Designing a minibinder for a bacterial polymerase beta nucleotidyltransferase domain-containing protein

Target sequence: MTQRKISPKIKEITEKIVKEFQPEKIILFGSFAYGKPKPSSDIDLLIIKKSKKRKVERIKEVLMKVESDIPLGPVVYTPKEIQERLDLGDFFFQSIFKKGKLLYEK

Starting binder: MYEKLLELFSKILELLKKDKSKNIYQRIFRALFKMFQSSGHPQTFDTDLLDMLIEFYQDFKSYLRKKQ

The two are predicted to dock like this:
Amino acid sequence: MTQRKISPKIKEITEKIVKEFQPEKIILFGSFAYGKPKPSSDIDLLIIKKSKKRKVERIKEVLMKVESDIPLGPVVYTPKEIQERLDLGDFFFQSIFKKGKLLYEK
Amino acid sequence: MYEKLLELFSKILELLKKDKSKNIYQRIFRALFKMFQSSGHPQTFDTDLLDMLIEFYQDFKSYLRKKQ
Repeated sequence: MTQRKISPKIKEITEKIVKEFQPEKIILFGSFAYGKPKPSSDIDLLIIKKSKKRKVERIKEVLMKVESDIPLGPVVYTPKEIQERLDLGDFFFQSIFKKGKLLYEK
Repeated sequence: MYEKLLELFSKILELLKKDKSKNIYQRIFRALFKMFQSSGHPQTFDTDLLDMLIEFYQDFKSYLRKKQ
């Protein structure tokens, strides 16, 4: 088990997303995971969840249903879509899986 | 493909300047822009981000039309 220091606010947001969406996995990326967060920084989250909705609608739904004092930057992909991105060598997703912080896994 | 992405980001930014209210579209745009900034290799760009930006652009234009 990897012990990681997760801020109380990120833990709270993670729990809200799990209750609302029942995702497969949530990965923290960006400045809060491996950068230098600033007061204006968003909490950037990759949420992996099965969905038939359009990708922009998935982002909108998270932002509408999950309240947070710190602004959220959610990205929501299905497990199949993640595999397709990784197969194509998409640097954005490769970096998240290489350097991101796992917050939740079903 | 890269030039189309830049053009679309520019069009969206112009629309965001016209809408002075804080809204969910600013947050969605930031998420898409971070995906763009994190793509370190232009030759690995694909249509996925472009499709999302086109979808966002149409949704945002529709929102602005109704808000009038």

All structures and binding changes here are computed, and none is confirmed by measurement.

1. Imagine a candidate that differs from the parent, the best design so far, by G40A and E55L. Binder G40 grazes target F91, and E55 rests against target R54 and V56. How would affinity compare? Prediction: much lower. L55 keeps both neighbours, while A40 has no stable contact. Removing an acid beside an arginine, or stiffening a glycine loop, may be costly.

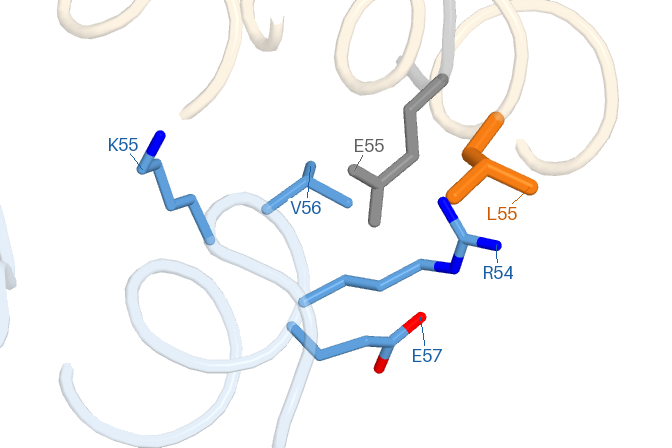
E55L beside target R54 and V56, with the old side chain gray, the new one orange and target residues blue. The close-ups each come from a single predicted structure, whose polar contacts are dashed; only those that persist from model to model count as bonds in the text.

2. Binder E55 and F56 both lean on target V56. Does substituting E55A and F56M improve binding? Prediction: no, it declines. Neither new residue holds a contact, so the binder's third helix probably loses some grip.

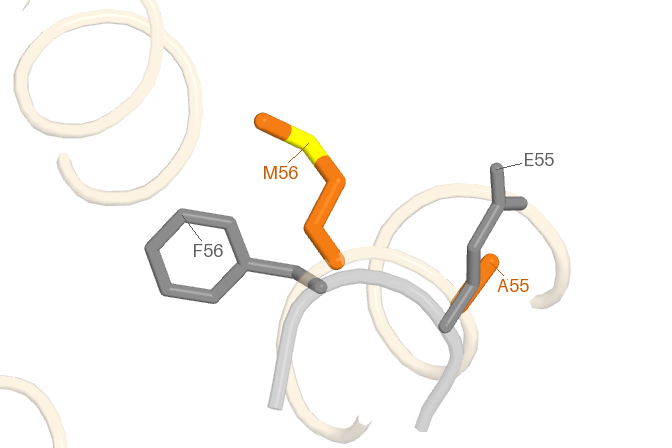
E55A and F56M, with the old binder overlaid on the new pose and no target residue near enough to draw.

3. Binder M35 lies against target V75, Y77 and F92, while L49 has no stable contact. What do M35R and L49D do to affinity? Prediction: they raise it, and this candidate becomes the parent. R35 forms a salt bridge with target D90 and lies against F92 and F93, though near the positive R85. D49 pairs with that same target R85. The new charge pairs plausibly explain the gain, but their shares cannot be separated.

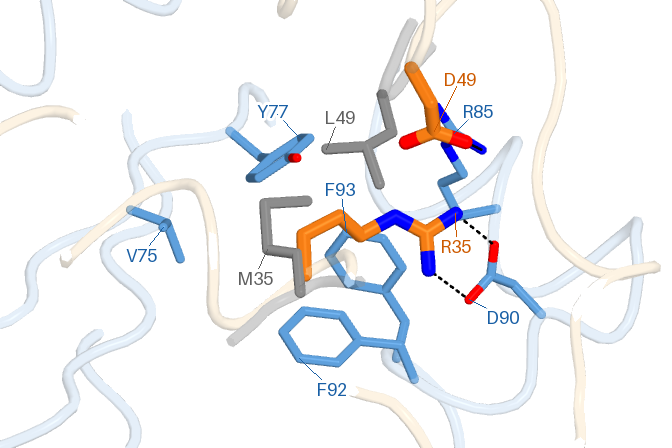
M35R and L49D among target Y77, R85, D90, F92 and F93.

4. Binder I28 packs against target I59 and K60, and D59 pairs with target R54. Would I28N and D59W be worth keeping? Prediction: no, binding declines sharply. No reliable pose emerges, so the new contacts are unknown. Making a hydrophobic contact polar and removing a salt bridge could both hurt.

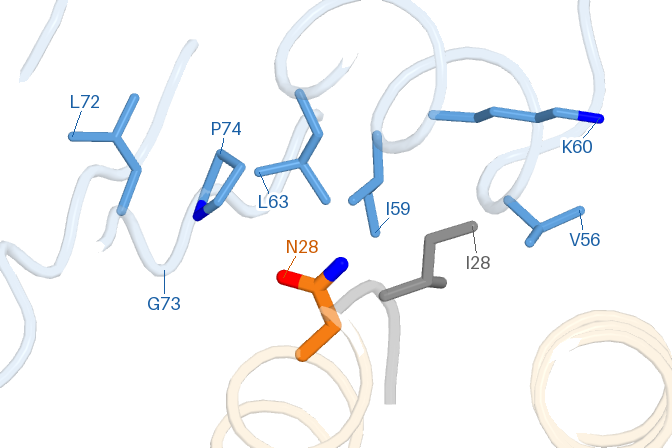
I28N near target I59, K60 and L63.

5. Binder I24 touches target K60, L63 and M64, and A31 sits against target G73 and P74. How would affinity compare with I24V and A31I? Prediction: lower than the parent's. V24 loses target M64. I31 adds target I59, but elsewhere the contacts with target F91 and F93 disappear. Its bulk may shift the second helix.

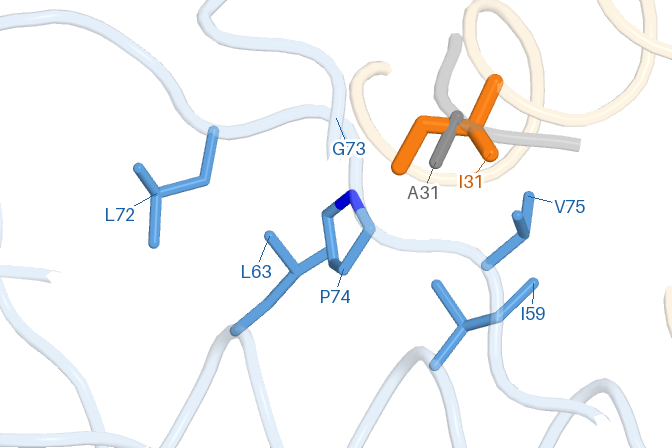
A31I near target I59, G73 and P74.

6. Binder Q26 has no stable contact, while E55 touches target V56 and now forms a salt bridge with R54. Do Q26K and E55D improve binding? Prediction: yes, and this candidate becomes the parent. D55 keeps the bridge but leaves V56, and K26 makes no lasting contact. Binder R30 gains a hydrogen bond to the target S40 backbone, and K34 pairs with target D42. The benefit may be indirect, and neither substitution can be credited alone.

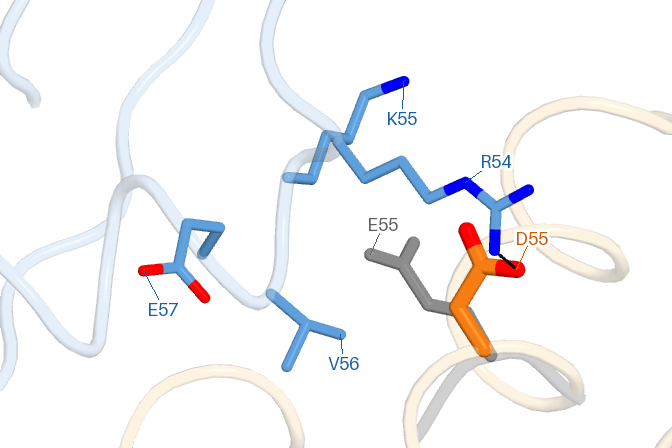
E55D beside target R54 and V56.

7. Binder Y2 has no stable contact, and P42 just brushes target F91. What do Y2L and P42K do to affinity? Prediction: they lower it. L2 stays off the target and K42 rests on F91, but binder R30 loses its hydrogen bond to target S40, and R35 leaves target F93. Those losses may outweigh the added packing.

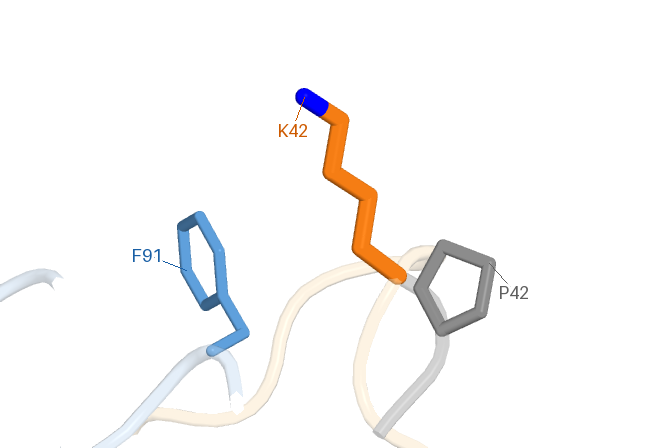
P42K beside target F91.

8. Would P42K, again at the edge of target F91, be worth keeping with L64I, at a binder position lacking stable contacts? Prediction: not especially; binding barely changes and the parent stays. Neither new residue engages the target. Lysine seems tolerable here, which casts suspicion on Y2L in the previous candidate.

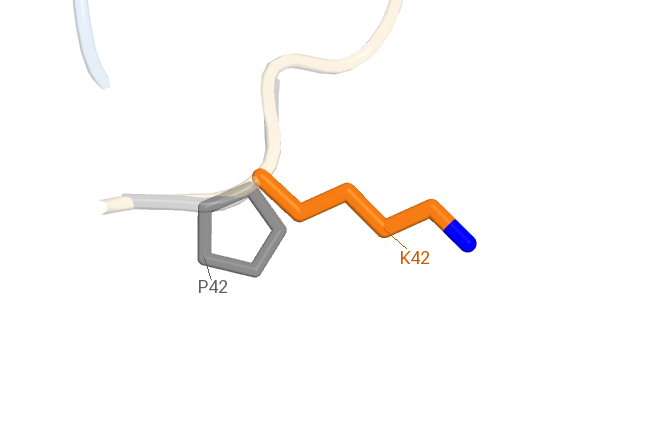
P42K, with no target residue near enough to draw.

9. Binder H41 rests on target F91, while L53 has no stable contact. How would affinity compare with H41P and L53V? Prediction: lower. P41 still meets F91 and V53 makes no contact, but binder R30 and K34 lose contacts with target S40 and D42. A change in loop shape or helix packing could be responsible.

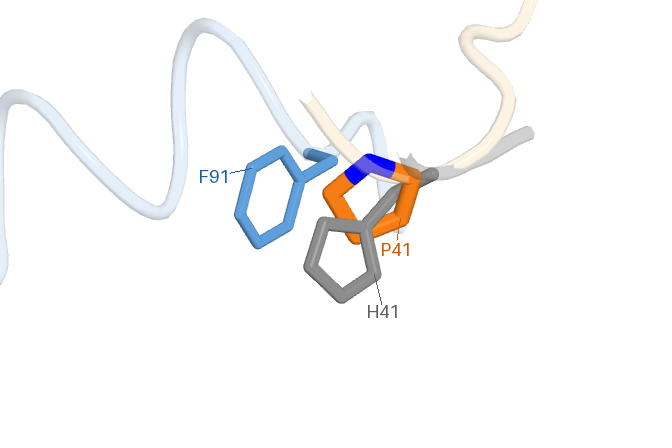
H41P beside target F91.

10. Binder I24 covers target L63 and M64, and I28 covers target I59 and K60. Do I24V and I28M improve binding? Prediction: no, it declines greatly. V24 adds target K60 and M28 adds V56 and L63, yet binder R30 loses contacts at target S40 and D42. Isoleucine's shape may matter more than wider reach.

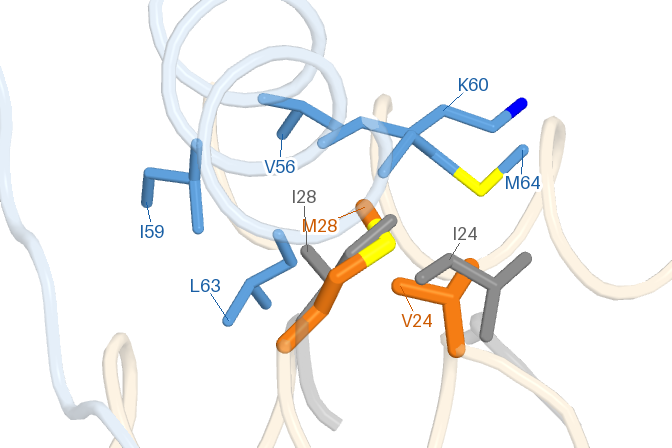
I28M and I24V against target V56, I59, K60, L63 and M64.

11. Binder N23 has no stable contact, and A31 faces target G73 and P74. What do N23P and A31I do to affinity? Prediction: they lower it greatly. P23 stays off the target. I31 reaches target I59, but binder I28 loses it, and R30 loses its hydrogen bond. Crowding is plausible, though proline may also disturb the start of the helix.

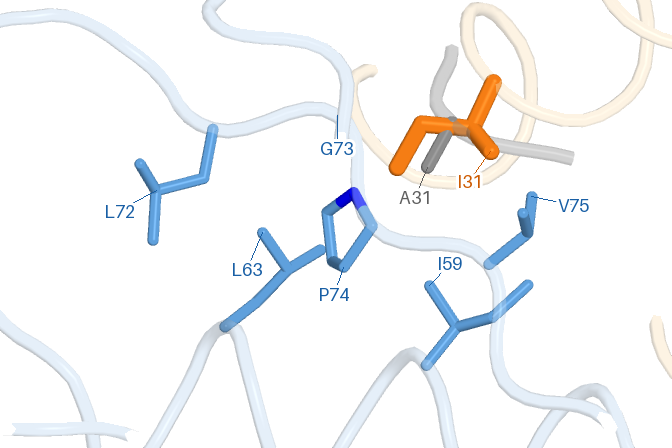
A31I facing target I59, G73 and P74.

12. Would I24V and A31I be worth keeping in the current parent, where binder I24 meets target L63 and M64, and A31 meets target G73 and P74? Prediction: no, binding declines sharply. V24 again loses M64 and I31 gains target I59, while binder R30 loses its hydrogen bond and H41 leaves target F91. The helix again seems displaced.

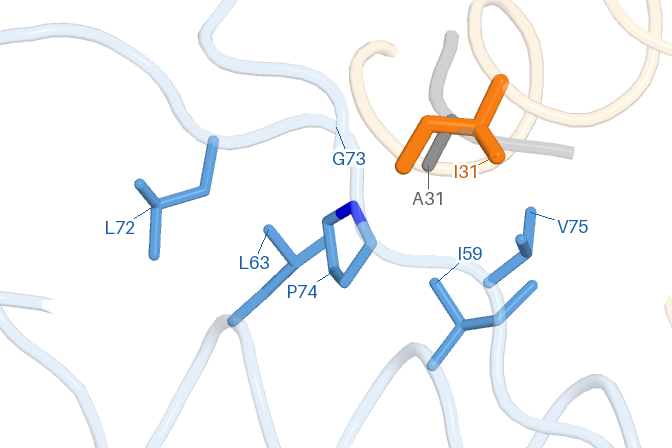
A31I alongside target I59, G73 and P74.

13. Binder D46 pairs with target R85, and A31 lies on target G73 and P74. How would affinity compare with A31I and D46T? Prediction: lower. T46 offers R85 a hydrogen bond in place of the salt bridge. I31 adds target I59 and L63, and R30 again loses its hydrogen bond. Every A31I candidate is predicted to bind less well, suggesting limited room, although the substitution never appears alone.

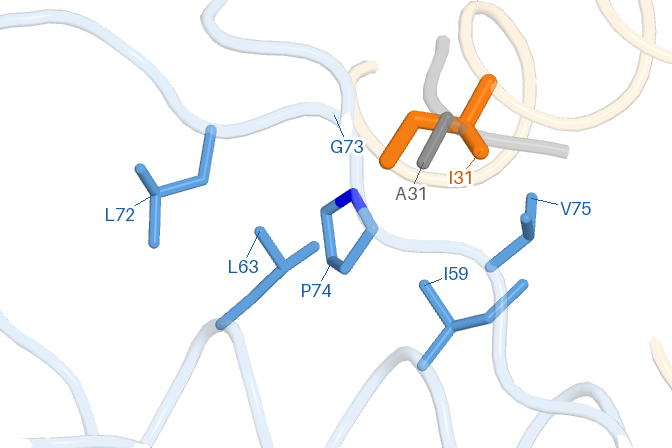
A31I near target I59, L63, G73 and P74.

14. Binder K34 bridges target D42 and D44, while F45 grazes target R85. Do K34I and F45N improve binding? Prediction: no, it declines greatly. I34 only skims target F29, D44 and F92, and N45 has no stable contact. Leaving two acids without their lysine is a likely cost, and F45 may also support the binder's loop.

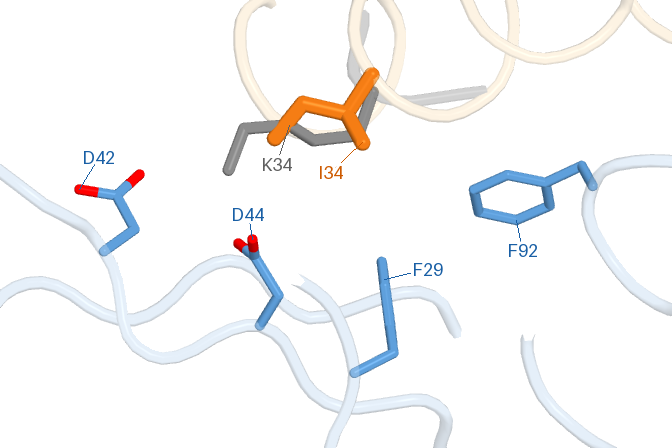
K34I near target F29, D42, D44 and F92.

15. Binder A31 touches target G73 and P74, and K34 pairs with target D42 and D44. What do A31P and K34R do to affinity? Prediction: they lower it greatly. P31 keeps both neighbours, but R34 pairs only with D44. Proline lacks the backbone hydrogen that a helix needs, so distortion may compound the lost bridge.

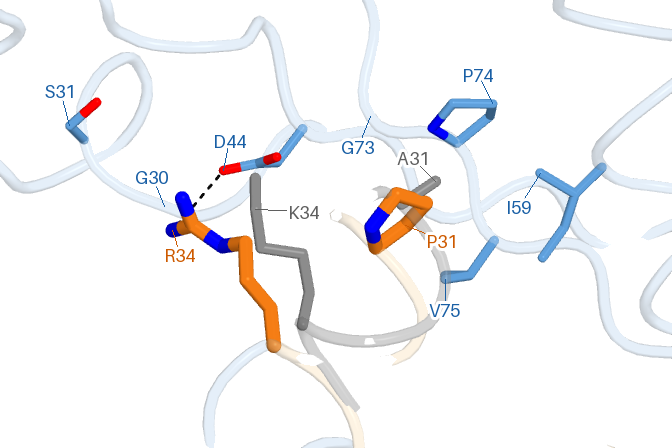
A31P and K34R near target D44, G73 and P74.

16. Binder I28 lies against target I59 and K60, and F56 barely reaches target V56. Would I28V and F56I be worth keeping? Prediction: no, binding declines sharply. V28 retains its neighbours, I56 settles against V56, and binder K34 loses target D42. The contacts explain little of so large a drop; smaller side chains may leave gaps.

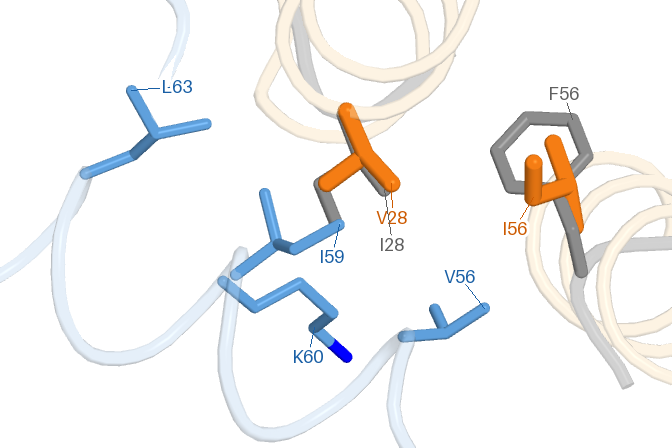
I28V and F56I near target V56, I59 and K60.

The best design is candidate 6, carrying Q26K, M35R, L49D and E55D. It has a confidently modelled interface and is predicted to bind far better than the starting binder.

Final binder: MYEKLLELFSKILELLKKDKSKNIYKRIFRALFKRFQSSGHPQTFDTDDLDMLIDFYQDFKSYLRKKQ

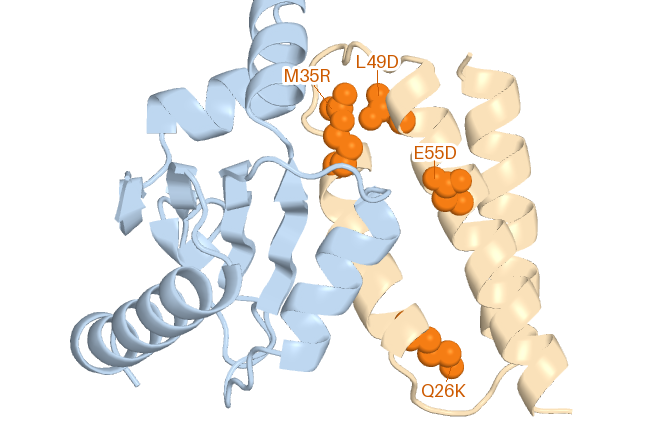
The final complex, with the target pale blue, the binder pale orange and the substituted side chains as orange spheres.

The predictions favor a second helix that combines close packing with matched charges. Binder I24 and I28 cover target I59, K60, L63 and M64, while a small A31 fits against target G73 and P74. Positive R30 and K34 meet target D42 and D44, and R35 reaches target D90 beside F92 and F93. Beyond that helix, binder H41 rests on target F91, acidic D46 and D49 pair with target R85, and D55 pairs with target R54.

Because substitutions come in pairs, preferences at single positions remain inferences. The predictions argue against replacing the isoleucines at binder positions 24 and 28, putting bulk or proline at 31, replacing K34, or removing the acids at 46 and 55. Extra hydrophobic contacts do not appear to pay when they disturb the polar network around target S40 and D42.